# A helical minibinder for glycine cleavage system H protein

The target is the glycine cleavage system H protein of Pseudomonas, the lipoyl-bearing carrier of that enzyme system.

Target sequence: MSELRFTVDHEWLRAEADGSITVGITPYAQESLGDVVFVQLPDLQAYTQHAEVSVVESVKAASSINMPLDGEVVEVNSVLDDTPELVNEDALGAGWFFRFIPQDADAIHGLLDQDAYDRLIKANAQA

Starting binder, 64 residues: SMEKIIAALKEVQKVRVAIKALKKAFEGDEGIVGSLSDADSDIWALHDALMAQLFKEYEEEQNN

Backbone model:
């Protein structure tokens, strides 16, 4: 059931049955950003972990999305070019950003699980 | 209004998508790709101006 993994930068990752990984930003992240008005999606190419691959701009802030694991971007959610507000409306679903093939299929298991992520965002709220 | 600016940003994005498609279609034609790159720079400048105005209007609403 669970399957979602997370980064400390508030990206979520979902491993797909075909071996690809879908990436978006969490409900916590989109709530902090505010109303999203623009998304710059990545190119279809290989990236190393931590490379900047996307930018999200809202009515009040801009944020970078970094490549969560080494891999190759094979698909982007081009609907966000016309309808960036999906990031707010359905962050875990239709608001996905891109899909990539990881260089190491097991690397995703080194990322935060749901419980670890929940602790991270609760600690941030207390600060 | 912020709604007008947000609608404009969506139209600007359609132009950037079209420019990207044209650059792919004319790949290898240095003259055409160069002209498209110049247009892309102007479109990004317009995007930045619209974002600056959007931030200004957002701040004005927060101060009321």
């Amino acid at each position: 059931m669970s399957e979602l993994r997370f980064t400390v930068d508030h990206e979520w990752l979902r491993a797909e049955a075909d071996g690809s990984i879908t990436v978006g930003i969490t409900p916590y992240a989109q709530e902090s950003l505010g109303d999203v008005v623009f998304v710059q999606l990545p190119d279809l190419q290989a990236y190393t972990q931590h490379a900047e691959v996307s930018v999200v701009e809202s009515v009040k802030a801009a944020s970078s999305i970094n490549m969560p694991l080494d891999g190759e971007v094979v698909e982007v959610n081009s609907v966000l070019d016309d309808t960036p507000e999906l990031v707010n409306e359905d962050a875990l679903g239709a608001g996905w950003f891109f899909r990539f093939i990881p260089q190491d299929a097991d690397a995703i298991h080194g990322l935060l699980d749901q419980d670890a992520y929940d602790r991270l965002i609760k600690a941030n709220a207390q600060a | 209004s912020m709604e007008k600016i947000i609608a404009a940003l969506k139209e600007v994005q359609k132009v950037r998508v079209a420019i990207k498609a044209l650059k792919k279609a004319f790949e290898g034609d240095e003259g055409i790709v160069g002209s498209l790159s110049d247009a892309d720079s102007d479109i990004w400048a317009l995007h930045d101006a619209l974002m600056a105005q959007l931030f200004k209007e957002y701040e004005e609403e927060q101060n009321n």

The site on the target centers on the strand residues V37 and F38 and the loop residue V59. Around this hydrophobic patch lie Q40, K60 and the acidic D35, D43, E57, D81, D82 and E85. The binder meets it with two helices.

Every structure and binding effect described here is a computational prediction, not a measurement. Each trial applies one or two swaps to the incumbent, the best design so far.

## Trial 1: Y58->A

Y58, in the binder's second helix, rests against target V59 and K60. The alanine variant shows reduced predicted binding. It has no reliable bound pose, perhaps because a methyl group cannot cover the loop as the ring does.

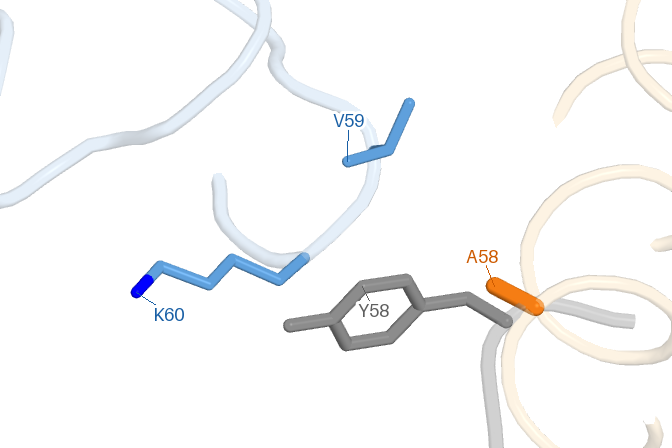
Y58->A beside target V59 and K60, with the old side chain gray, the new one orange and target residues blue. Only one of the repeated predictions is pictured each time, with dashes for its possible hydrogen bonds; only those that persist from model to model count as bonds in the text.

## Trial 2: Q13->K and F55->H

Q13, in the first helix, touches target F38 and hydrogen-bonds to D81; F55, in the second, lies against target V59 and K60. The variant is predicted to lose much of its affinity. It cannot be placed with confidence, and the effects of the two swaps cannot be separated.

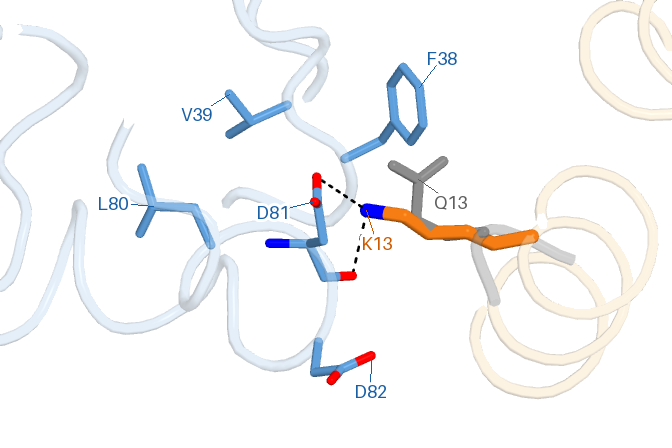
Q13->K near target F38, D81 and D82.

## Trial 3: K10->R

K10, in the first helix, contacts target P84 and forms a salt bridge with E85. The arginine variant is expected to bind less tightly than the incumbent. R10 keeps both interactions and adds a hydrogen bond to the target's D82 backbone, so the contacts do not explain the loss.

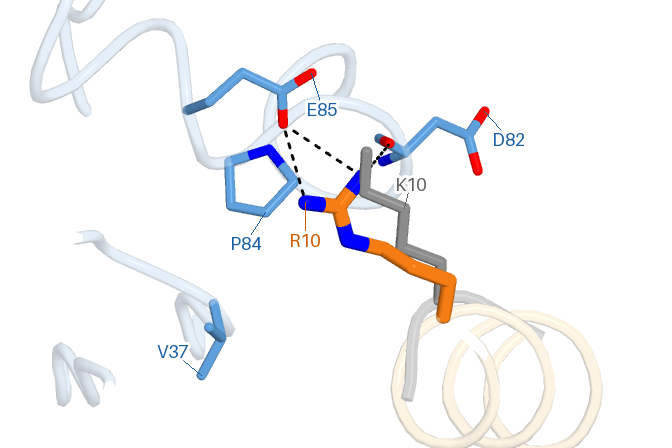
K10->R near target D82, P84 and E85.

## Trial 4: K20->R

K20, further along the first helix, pairs with target D43. For arginine, the computed verdict is neutral, and the incumbent stays. R20 pairs with target D81 instead, apparently exchanging one salt bridge for another of similar worth.

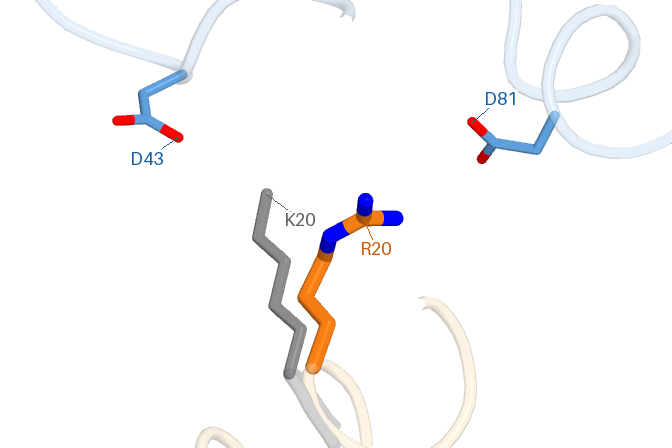
K20->R with target D43 and D81.

## Trial 5: W44->Y

W44, in the second helix, covers target F38 and Q40. The tyrosine variant shows weaker modelled binding. No dependable pose emerges; the smaller ring may supply too little of the surface that the indole offers.

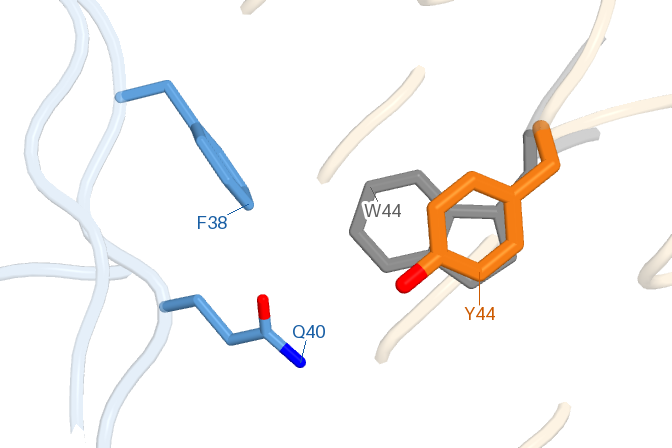
W44->Y beside target F38 and Q40.

## Trial 6: H47->R

H47, in the second helix, touches target F38 and hydrogen-bonds to E57. With arginine, the binder suffers a large loss of predicted affinity. Its placement is uncertain. Although arginine suits a glutamate in charge, it may be too long for this position.

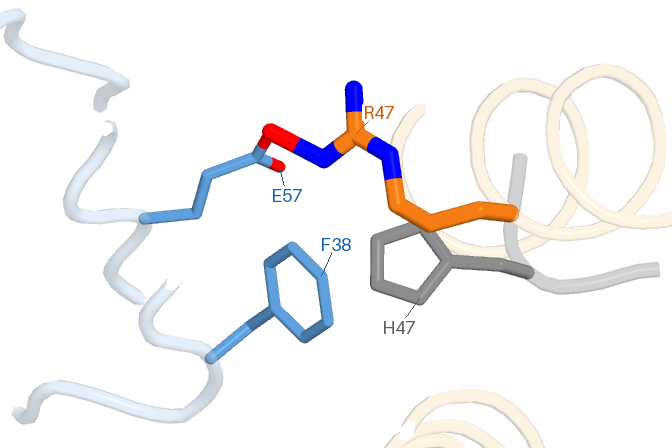
H47->R beside target F38 and E57.

## Trial 7: L54->K

L54, in the second helix, sits against target V37 and V59. The lysine variant is expected to bind far less tightly than the incumbent. It finds no convincing pose, plausibly because burying a charge against two valines is costly.

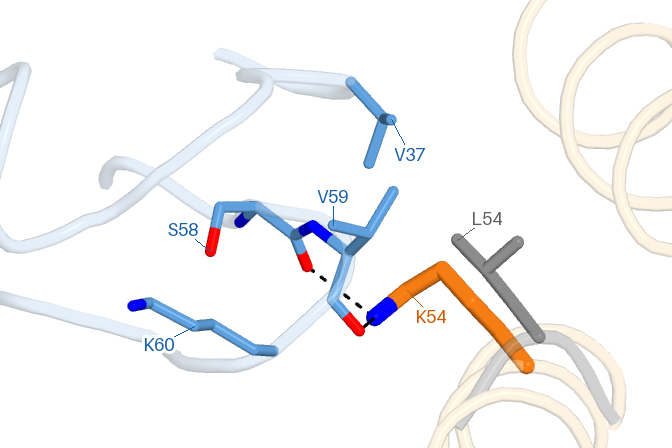
L54->K near target V37 and V59.

## Trial 8: H47->L and Y58->I

Binder H47 meets target F38 and E57, while binder Y58 meets target V59 and K60. For the pair of swaps, the computed verdict is strongly unfavorable. The bound arrangement is unresolved. Both swaps replace a polar ring with an aliphatic group, and either could be responsible.

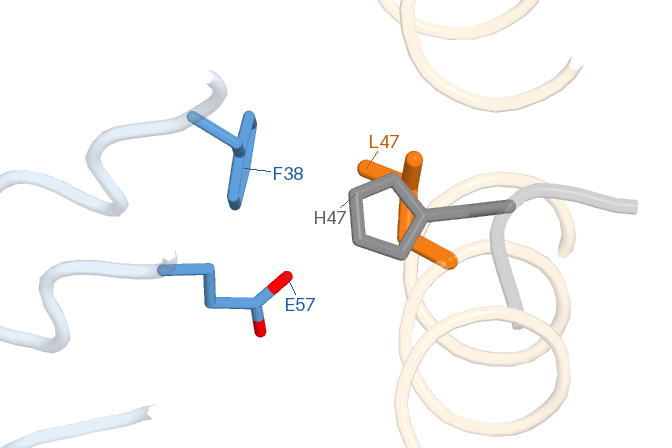
H47->L beside target F38 and E57.

## Trial 9: F55->R

Binder F55 leans on V59 and K60 of the target loop. The arginine variant shows improved predicted binding and becomes the incumbent. R55 hydrogen-bonds to the backbone of target S58 and A61 and rests on A61. Its guanidinium probably satisfies carbonyl oxygens to which a phenyl ring offers little.

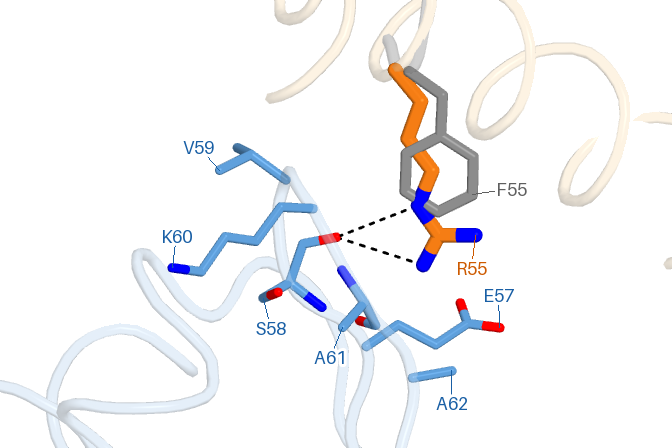
F55->R along target E57 to A62.

## Trial 10: I6->L and K14->R

In the first helix, I6 contacts target V37, and K14 only grazes target D82. The variant loses predicted affinity. L6 still touches V37 and R14 forms a salt bridge with D82, so the contacts offer no clear cause.

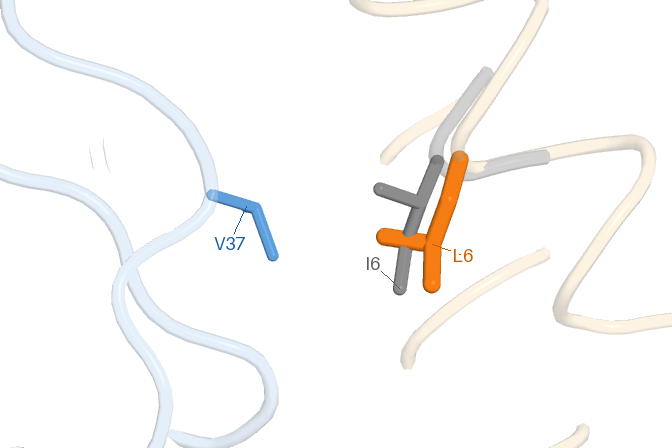
I6->L beside target V37.

## Trial 11: H47->M

The binder's H47 both lies against target F38 and bonds to E57. The methionine variant is expected to bind less tightly than the incumbent. M47 keeps the packing but loses the hydrogen bond. Elsewhere, binder Q13 gains a bond to the target's V39 backbone, and binder R55 a salt bridge with E57. These seem not to compensate for the histidine.

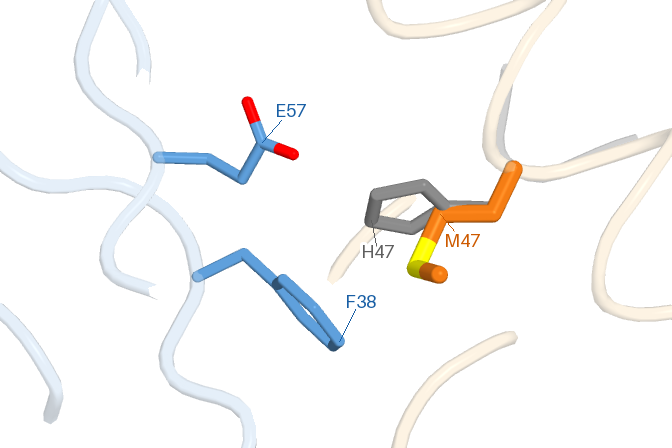
H47->M beside target F38 and E57.

## Trial 12: R55->E

Binder R55 bonds to the target backbone at S58 and A61. For glutamate, the predicted verdict is strongly unfavorable. No trustworthy pose results. A carboxylate cannot donate those hydrogen bonds, and nearby target E57 may repel it.

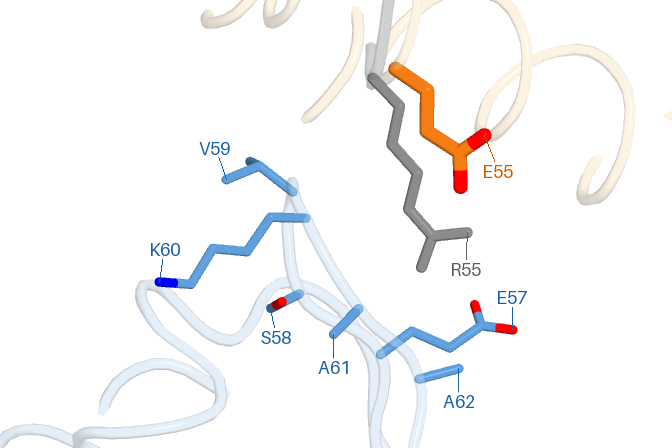
R55->E along target E57 to A62.

## Trial 13: Q13->F

Binder Q13 fits against target F38 and D81, hydrogen-bonding to the latter. The phenylalanine variant shows sharply reduced binding in the prediction. Its position on the target is unsettled; a bulky nonpolar ring is probably a poor neighbor for the aspartate.

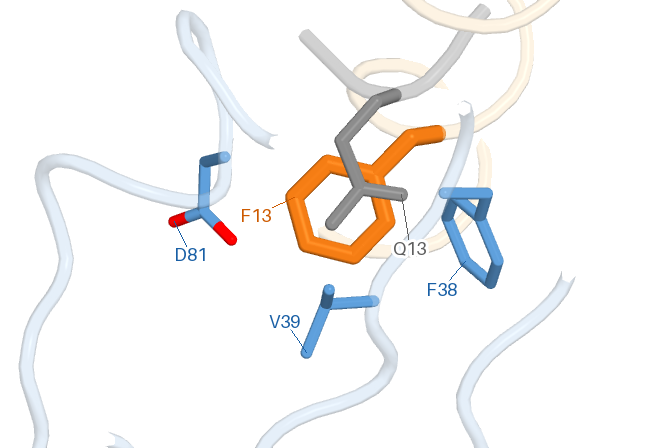
Q13->F near target F38, V39 and D81.

## Trial 14: Q13->M

Methionine is close in size to Q13 but lacks the amide that bonds to target D81. The variant loses much of its computed affinity. M13 still contacts target F38 and D81, which suggests that packing alone is insufficient here and that the polar group matters.

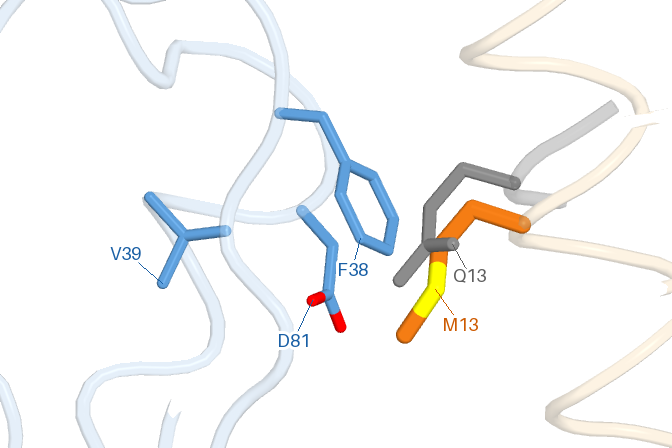
Q13->M near target F38, V39 and D81.

## Trial 15: I6->K and K14->R

Binder I6 rests on target V37, and binder K14 scarcely reaches target D82. The variant is expected to bind more tightly than the incumbent, and both swaps are carried forward. K6 keeps the V37 contact and adds a salt bridge with target D35, R14 pairs with D82, and binder L9 regains its starting contact with V37.

This variant differs from that of trial 10 only at position 6, so lysine is favored over leucine there, probably because it serves both the valine and the aspartate. The separate contribution of R14 is unknown.

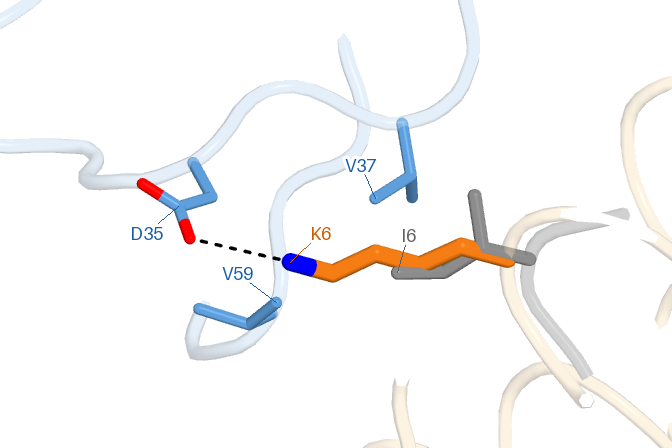
I6->K near target D35, V37 and V59.

## Trial 16: V17->I

V17, in the first helix, touches target D81. For isoleucine, the modelled verdict is neutral, and valine stays. I17 makes the same contact, its extra carbon apparently adding little.

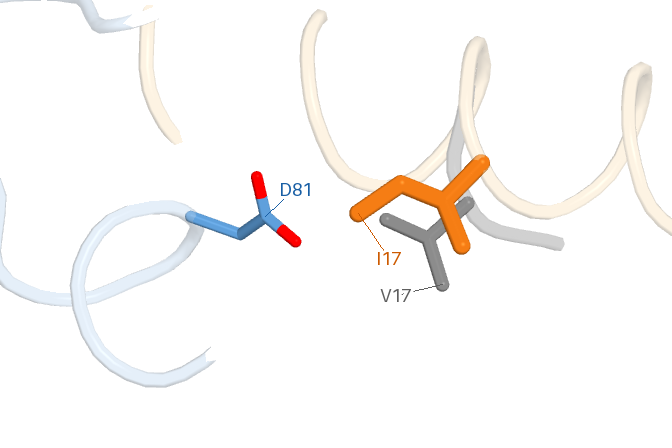
V17->I beside target D81.

## Trial 17: Q13->N

Asparagine keeps the amide of Q13, which meets target F38 and D81, on a side chain one carbon shorter. The variant shows improved predicted binding and becomes the incumbent. N13 stays against F38 and hydrogen-bonds to the backbone of D81. The shorter reach may hold the amide in a better position with less flexibility to lose.

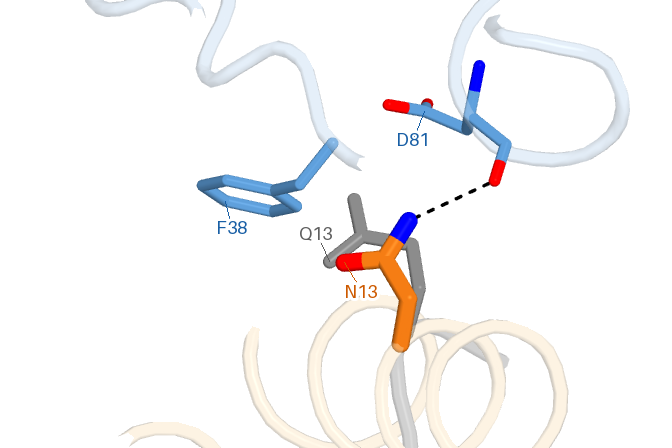
Q13->N beside target F38 and D81.

## Trial 18: K6->I and W44->K

Binder K6 engages target D35 and V37, and binder W44 covers target F38 and Q40. Predicted affinity falls steeply. I6 retains V37 but gives up the salt bridge, K44 makes no lasting contact, and binder V17 parts from target D81. Earlier trials suggest that both swaps could contribute, in unknown shares.

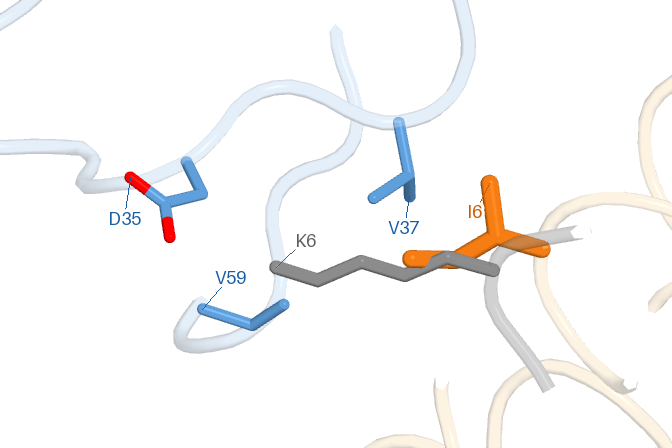
K6->I near target D35, V37 and V59.

## Trial 19: R16->G and L54->F

In the incumbent, R16 of the first helix only brushes target F38 and D81, while L54 sits against target V37 and V59. The variant is expected to bind far less tightly. It has no well-defined pose. Glycine may destabilize the helix, phenylalanine may crowd the valines, or both.

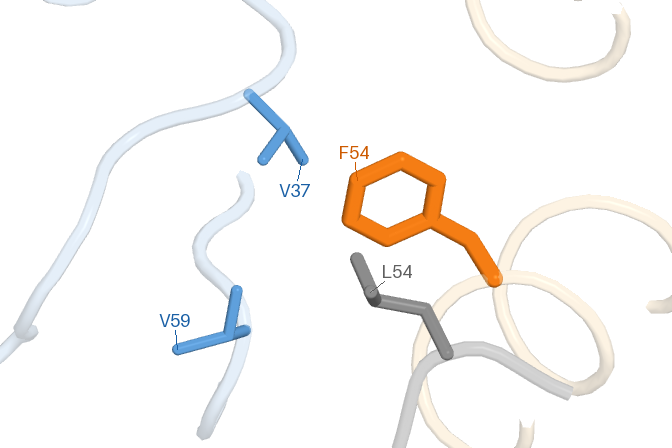
L54->F beside target V37 and V59.

## The resulting design

The best design is that of trial 17, which carries I6->K, Q13->N, K14->R and F55->R. It is predicted to bind far better than the starting binder, and its interface is modelled with confidence.

Final sequence: SMEKIKAALKEVNRVRVAIKALKKAFEGDEGIVGSLSDADSDIWALHDALMAQLRKEYEEEQNN

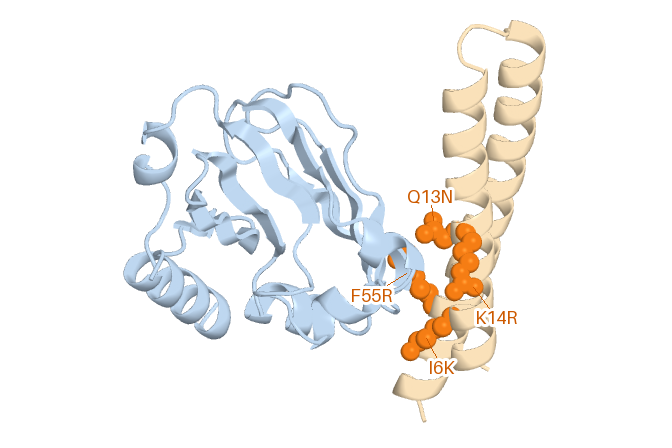
The final complex, with the target pale blue, the binder pale orange and side chains that differ from the start as orange spheres.

## What the target asks of a binder

The predictions favor a hydrophobic center. Binder M2, L9, M51 and L54 cover the target's V37 and V59 patch, with W44 over target F38 and Q40 and Y58 against the target loop. Both aromatic positions fare better with their original large rings.

Beside this center, they favor well-placed hydrogen bonds: a short amide at binder position 13 for the target's D81 backbone, histidine at 47 for target E57, and arginine at 55 for the backbone of target S58 and A61. At the rim, binder K6, K10, R14 and K20 pair with target D35, E85, D82 and D43, respectively. Binder positions 17 and 20 tolerate the conservative swaps tried, whereas position 10 prefers lysine to arginine.

The predictions argue against nonpolar side chains at binder position 13, arginine or methionine at 47, lysine at 54 and an acid at 55. Even on this acidic target, added positive charge appears to help only where it can reach a partner and leave the central packing intact.